Designing a minibinder against signal peptidase I

An arginine near the end of the target chain stands out at this site, a positive charge on a strand it shares with valine and leucine side chains. The target is signal peptidase I from Actinomycetes, possibly just one domain of it, and the binder is a 64-residue minibinder. Nothing here is measured in a lab: every structure and every outcome is a computed prediction.

Target sequence: MKVLVWLAPGAFGLMALRWVRRRWAVIAVTGSSMTPTFHEGDRVLARQRPKAFAVGDVVVLETPGSGSPPVRRTVKRVVAVGGDTVPEEAAGLVAAGAVVPPRHLVVLGDNRTLSADSRHQGYFPVDRVFGLVLRRLG

Starting binder sequence: SMTDAEVDAAVRRFFELVEENGNAFAAYFQVVRERRATPEEAEELMAIFLYAMRNGPPQLERFQ

In silico complex, binder last:
């Protein structure tokens, strides 16, 4: 028993690190679209490739960039999921009360004034979701 | 899932065990065992402990 604990770290440690790095990421928040919840430079822990979403979830979205960086990551809050109706606060490019298509999200920044989100860009396909934010780390 | 308070307690316990035994790997498994962590909770704690070893204990806040 005791010997097994001390002998396991090599192979188990490497496999566990690989697994954790594939499922989890620490992301630096950029911009002010999520203030006061998150500020520029905050570090958040995200679970990668989430399979299900709920209203209130905070997500990291990826958009192909045109230059540097080649992929842009932004943090937004889910306010409607597929099958829901678009809430009044998210009205803009999509009408309030419209039904959100399957496998799409409606998202808003917590800082409504400084956020470019579904009000301006419409529905986000779930394929754009890099991860689900669980907590702030620092 | 774990609350921020539970995560904070787990991080404090992890560093106590590292100080006692000098072995981060053993400390991690002992915290997971003591908390009866689920597989997903254990993965999350590993990610958090790796962060904390590099950067110091996290500044946990609830987001809404």

In the starting model, the binder's third helix lies across a target helix and the neighboring strands, while its tail runs along target residues V133 to L137. The arginine, target R135, forms salt bridges with binder D4 and E44. Each step makes one or more swaps in the incumbent, the best binder so far, and is judged against it.

Does E44D, in the third helix, make the starting design a better binder?

Prediction: No, a far worse one. Binder E44 rests against target W24 and L45 and forms a salt bridge with R135, whereas the variant cannot be placed reliably on the target. Aspartate keeps the charge but is one carbon shorter, which suggests that reach matters here. E44 stays.

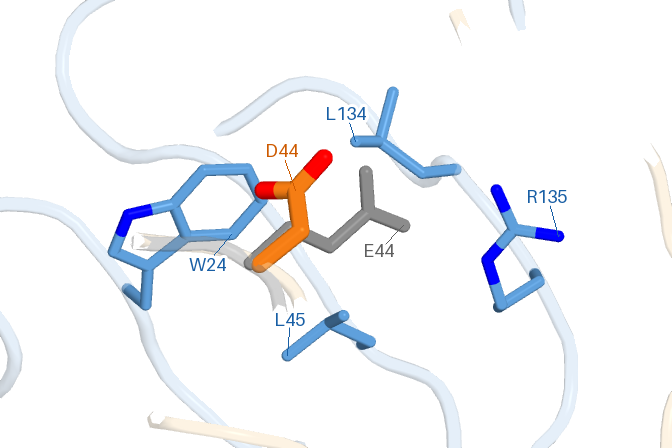
E44D laid onto the earlier pose, with the old side chain gray, the new one orange, and target W24, L45, L134 and R135 blue. These views use one predicted model apiece and draw its polar contacts as dashes; a bond that most other predictions lack is treated as absent in the text.

Can you tell me whether V18K, in the first helix, affects binding?

Prediction: It seems to, and modelled binding improves. Neither valine nor lysine keeps a lasting contact with the target from this position, so the contacts do not explain the gain. V18K is carried forward in the new incumbent.

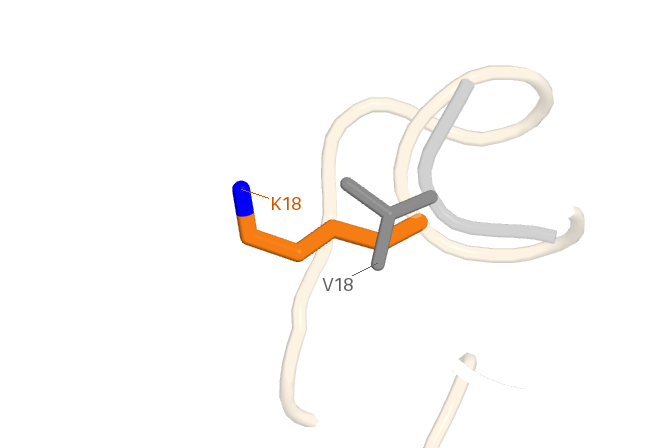
V18K, with no target residue near enough to be drawn.

Claim: D4G, also in the first helix, gives a better binder than the incumbent. Agree or disagree?

Prediction: Disagree; it is expected to bind worse. The salt bridge from binder D4 to target R135 dwindles to a glancing touch, and binder F63 loses contact with target T37. Glycine has no side chain to offer the arginine, which probably accounts for the loss. D4 stays.

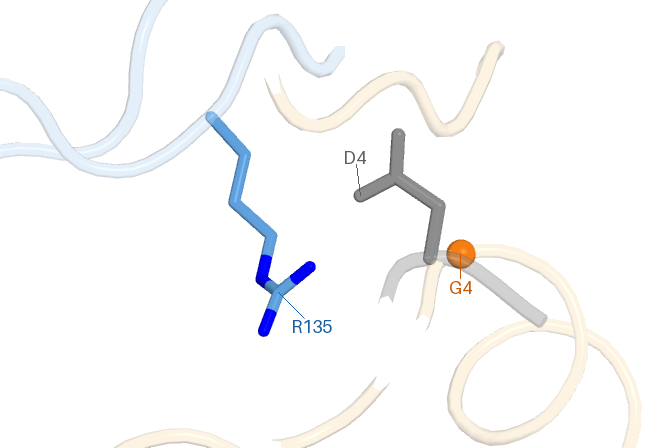
D4G beside target R135.

Is binding preserved with Y51I, in the third helix?

Prediction: No, computed binding is greatly reduced. Binder Y51 lies against target V26 and L137, and with isoleucine no dependable arrangement emerges. A shorter, branched side chain may be unable to span the surface that the ring covers. The swap is dropped.

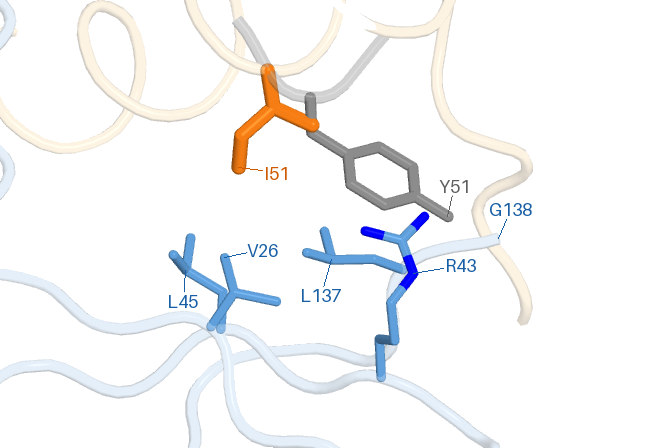
Y51I among target V26, R43, L45, L137 and G138.

Does E61Q, in the tail, make the incumbent a better binder?

Prediction: No, it is about the same. Binder E61 forms a salt bridge with target R136, which the neutral glutamine only brushes. That charge pair appears to add little in this design, and the incumbent stands.

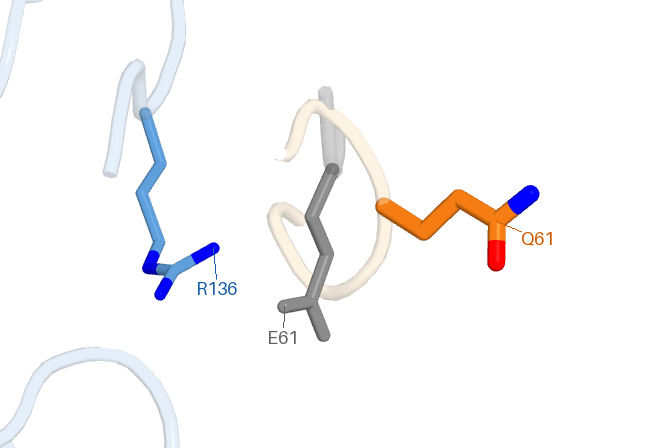
E61Q beside target R136.

Can you tell me whether F63V, near the end of the tail, affects binding?

Prediction: It doesn't appear to. Binder F63 touches target T37, F38, V58, V133, L134 and R135. Valine keeps only V58, V133 and L134, but adds a backbone-to-backbone hydrogen bond with target L134. Elsewhere, binder Y51 gains contact with target R43, and binder E40 stops packing against target R47. The gains may offset the losses, and the swap is not kept.

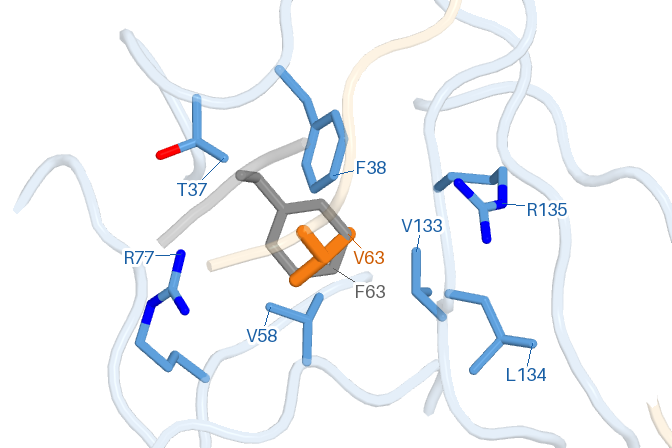
F63V with target T37, F38, V58, R77, V133, L134 and R135.

Claim: the Y51L variant is a better binder than the incumbent. Agree or disagree?

Prediction: Disagree; it is modelled as far worse. In place of tyrosine's fit against target V26 and L137, there is no convincing placement of the binder. Leucine fares like isoleucine, so hydrophobicity alone seems insufficient. The ring, its hydroxyl or both may be needed, and Y51 stays.

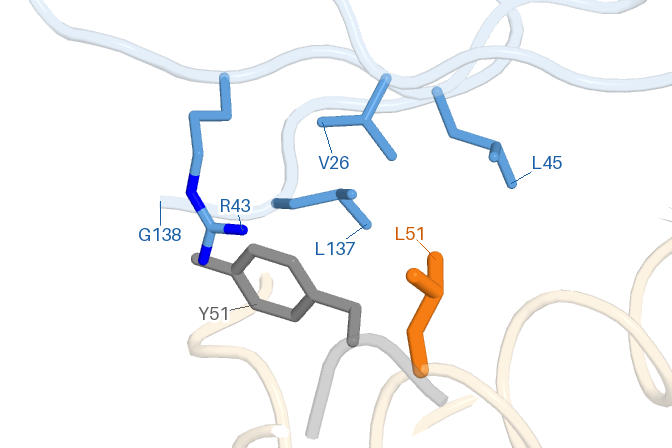
Y51L among target V26, R43, L45, L137 and G138.

Is binding preserved when the tail carries both Q59K and E61Q?

Prediction: Yes, essentially preserved. Binder K59 retains the backbone pairing that Q59 has with target L137 and adds a backbone hydrogen bond to target R136. Binder Q61 leans against that arginine without the salt bridge. Position 59 works through its main chain, which may be why a different side chain is tolerated. Neither swap is kept.

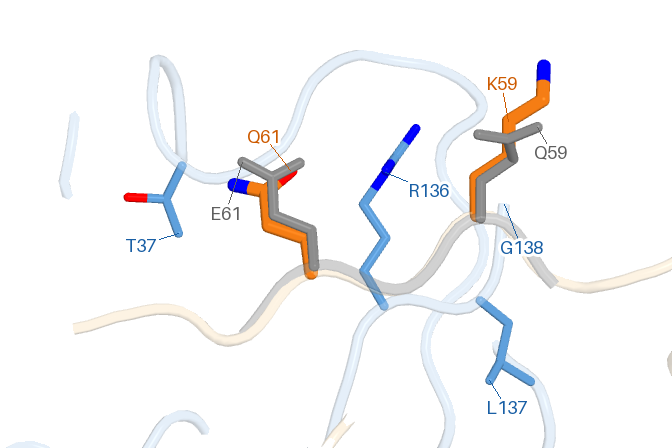
Q59K and E61Q with target T37, R136, L137 and G138.

Does R54E, in the third helix, make for a better binder?

Prediction: No, it makes no real difference. Binder R54 sits near target R21, a like charge. Glutamate removes that possible repulsion but finds no stable partner, while binder Y51 picks up contact with target R43. The arginines may be exposed enough that their closeness costs little. The incumbent stands.

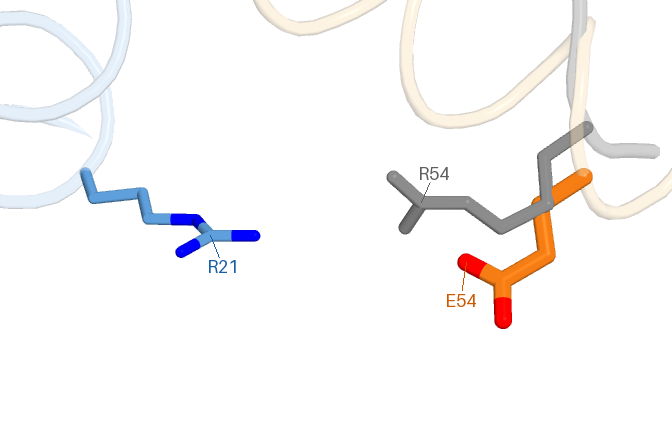
R54E beside target R21.

Can you tell me whether T3S and F63V, at opposite ends of the binder, together affect binding?

Prediction: They seem to, and computed binding improves. Binder S3 only grazes target R135, as threonine does. Binder V63 holds none of the phenylalanine's contacts here, but its neighbor R62 now packs and hydrogen-bonds with target H39 and forms a salt bridge with target D42. Since F63V alone is neutral, T3S seems to contribute, though whether by itself or only in combination is unknown. Both swaps enter the incumbent.

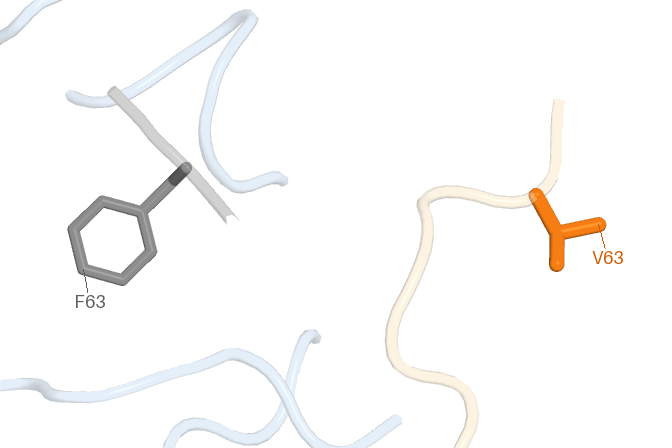
F63V, with the old binder laid onto the new pose and no target residue near enough to be drawn.

Claim: I48F in the third helix, with L60W in the tail, beats the incumbent. Agree or disagree?

Prediction: Disagree; expected binding is far worse. Binder I48 sits against target L45 and binder L60 against target R135, and the variant has no trustworthy bound position. The larger rings may crowd the interface, but the blame cannot be assigned to either swap. Both are dropped.

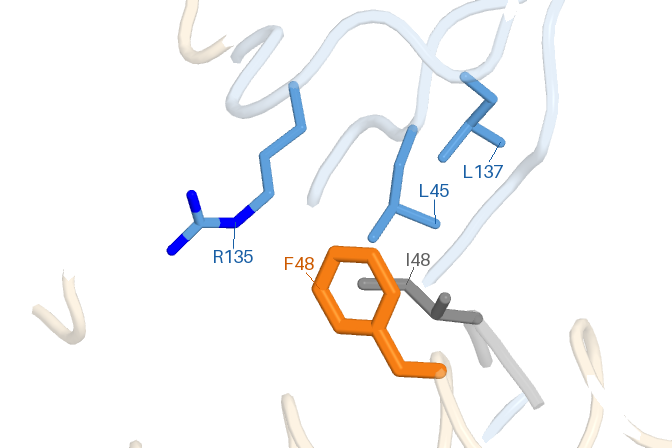
I48F with target L45, R135 and L137.

Is binding preserved in the variant with E44R and L60T?

Prediction: No, it is sharply reduced, and the binder sits differently. Binder E44 contacts target W24, L45 and L134 and pairs with R135, whereas R44 lies against target W19. Binder position 60 leaves target R135 and just skims target A28. Repulsion between the new arginine and target R135 is a plausible cause, although L60T may share responsibility. Neither is kept.

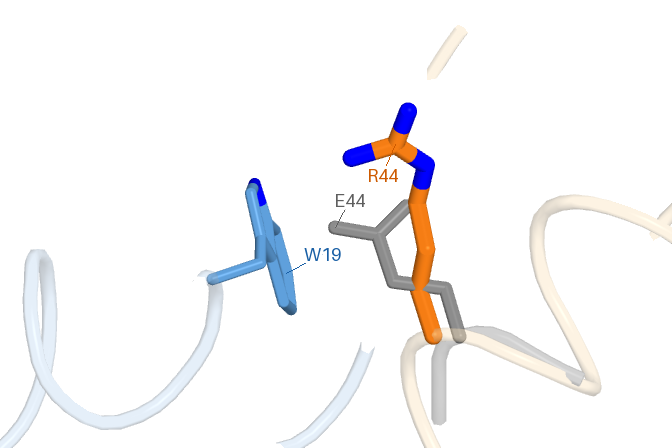
E44R beside target W19, with the old binder laid onto the new pose.

Does E61Q make a better binder now that the incumbent carries T3S and F63V?

Prediction: Yes, it does. In this incumbent, binder E61 has only a backbone hydrogen bond to target R136, with no salt bridge. Q61 packs and hydrogen-bonds with that arginine, pairs with it backbone to backbone, and bonds to the backbone of target T37. Binder F25, I48 and V63 gain contacts with target G13, L137 and V58 respectively, while binder V7 leaves target R135 and binder R62 leaves target H39.

The same swap is neutral in the earlier design, so its value probably depends on how the tail lies. An amide can both donate and accept hydrogen bonds, which may suit this arrangement. E61Q is carried forward.

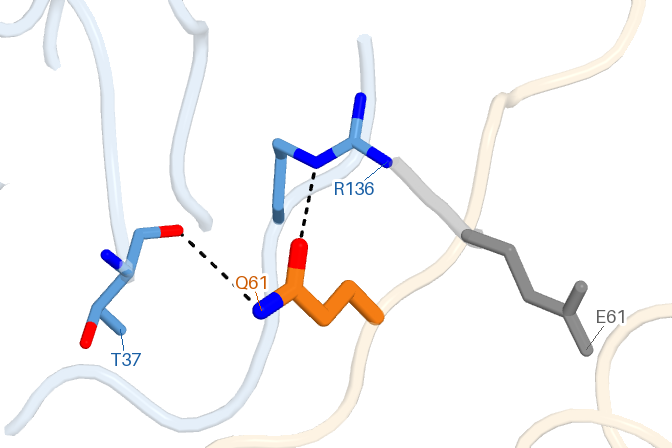
E61Q with target T37 and R136, the old binder laid onto the new pose.

Can you tell me whether Q61W, at that same position, affects binding?

Prediction: It seems to, and modelled binding weakens greatly. Glutamine's hydrogen bonds with target T37 and R136 give way to faint contact with target R135 and R136. Binder V63 also loses its backbone pairing with target L134, suggesting that the bulky ring loosens the tail from the strand. Q61 stays.

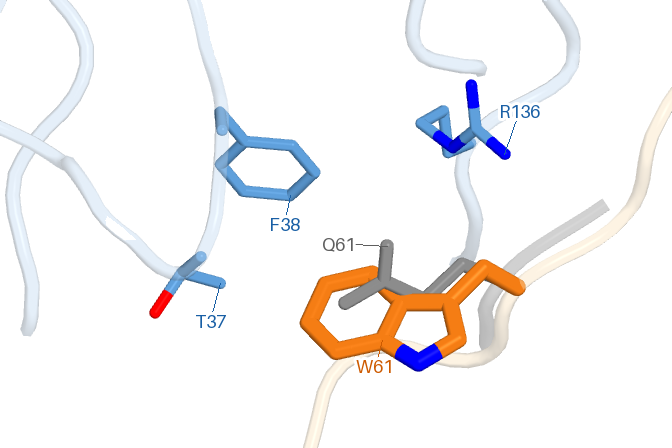
Q61W with target T37, F38 and R136.

Claim: E44Y, in the third helix, improves on the incumbent. Agree or disagree?

Prediction: Disagree; it is computed to bind far worse. Tyrosine still meets target W24 and L45 but loses L134 and the salt bridge to R135. Binder L60 gains contact with target R135, while binder E40 and I48 lose their packing against target R47 and L137. Taken with the aspartate and arginine variants, this suggests that the position needs both glutamate's charge and its length. E44 stays.

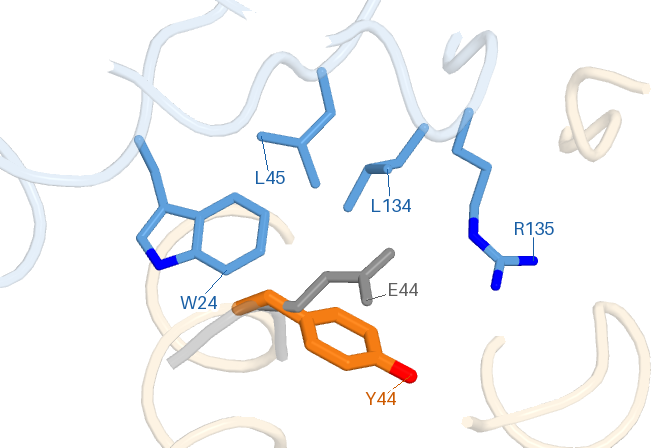
E44Y with target W24, L45, L134 and R135.

Is binding preserved with E43D, in the same helix?

Prediction: No, it falls steeply. Like glutamate, binder D43 packs and hydrogen-bonds with target W19 and W24 and forms a salt bridge with R23. It loses target V20, which binder A47 and L50 now touch, and binder I48 loses target L137. A shorter side chain may tug the helix out of place, but these modest changes do not fully explain so large a drop. The swap is dropped.

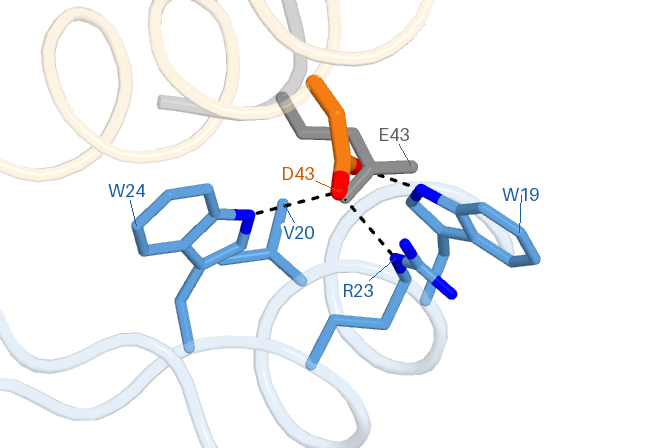
E43D with target W19, V20, R23 and W24.

Does P58W, in the loop after the third helix, make a better binder?

Prediction: No, a much worse one. Tryptophan touches target L137 just as proline does, but the binder shifts. Its F25, E40 and I48 lose packing against target G13, R47 and L137 respectively, while its V7 reaches target R135. Proline's compact, rigid ring may help seat the helix and tail together. P58 stays.

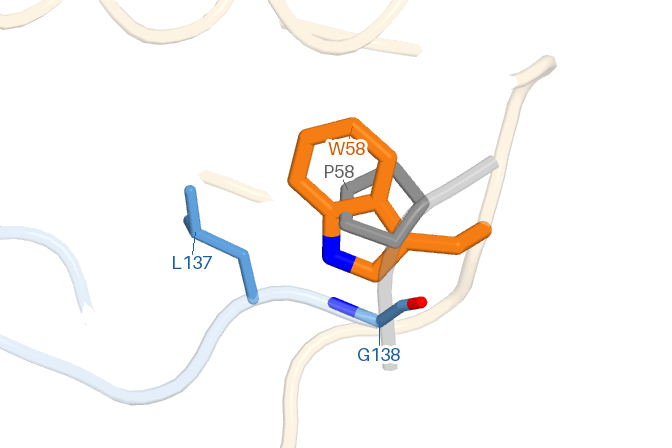
P58W beside target L137 and G138.

Can you tell me whether V63P, in the tail, affects binding?

Prediction: It seems to, and expected binding weakens. Binder V63 nestles against target V58, V133 and L134 and pairs with the backbone of L134. Proline touches only target F38 and V58, and binder I48 loses target L137. Proline has no backbone NH to donate and fits strands poorly, which may explain the lost pairing. V63 stays.

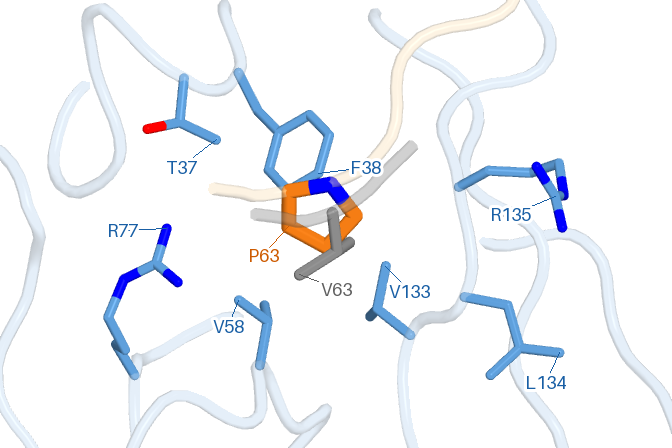
V63P with target T37, F38, V58, R77, V133, L134 and R135.

Claim: L60K, in the tail, gives a better binder than the incumbent. Agree or disagree?

Prediction: Disagree; modelled binding is far worse. Binder L60 only brushes target R135, R136 and L137. K60 gains a backbone hydrogen bond to target R136, but binder Q61 loses its backbone pairing there, and binder F25 and I48 lose target G13 and L137. Binder V7 and R62 regain contact with target R135 and H39. A positive charge near the target's arginines may unsettle the tail, and the swap is dropped.

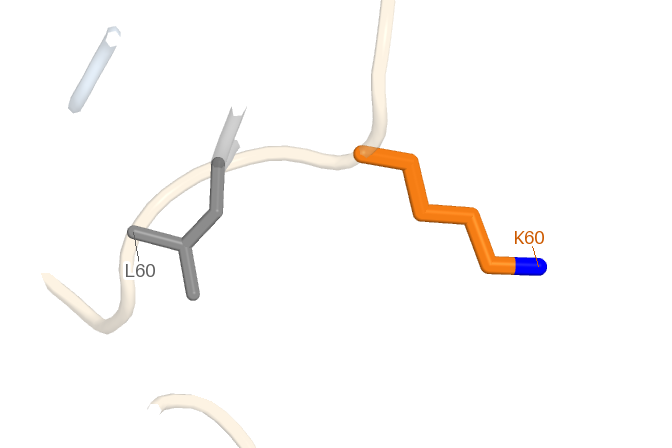
L60K, with the old binder laid onto the new pose and no target residue near enough to be drawn.

The best design overall carries T3S, V18K, E61Q and F63V. It is predicted to bind far better than the starting design, and its interface is modelled with confidence.

Final binder sequence: SMSDAEVDAAVRRFFELKEENGNAFAAYFQVVRERRATPEEAEELMAIFLYAMRNGPPQLQRVQ

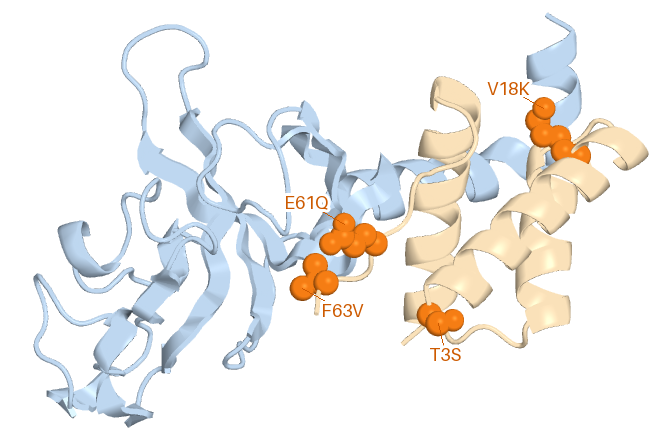
The whole final complex, with the target pale blue, the binder pale orange and the side chains that differ from the start as orange spheres.

What does this target want from a binder?

The predictions favor a helix that combines long acidic side chains with close hydrophobic packing. Binder E43 meets target W19, R23 and W24, and binder E44 pairs with target R135, supported by binder D4. Tyrosine is favored at binder position 51, against target V26 and L137, with I48 and the compact P58 also meeting that leucine. In the tail, they favor backbone pairing with the target strand, with leucine at binder position 60, glutamine at 61 and valine at 63, the last two in the company of S3. Binder K18 is favored for reasons the contacts do not reveal, and positions 54 and 59 tolerate the swaps tried.

The predictions argue against shortening the glutamate at binder position 43 or 44, removing the acids that face target R135, or replacing Y51 with an aliphatic residue. They also disfavor tryptophan at 58 or 61, lysine at 60, proline at 63, and I48F combined with L60W.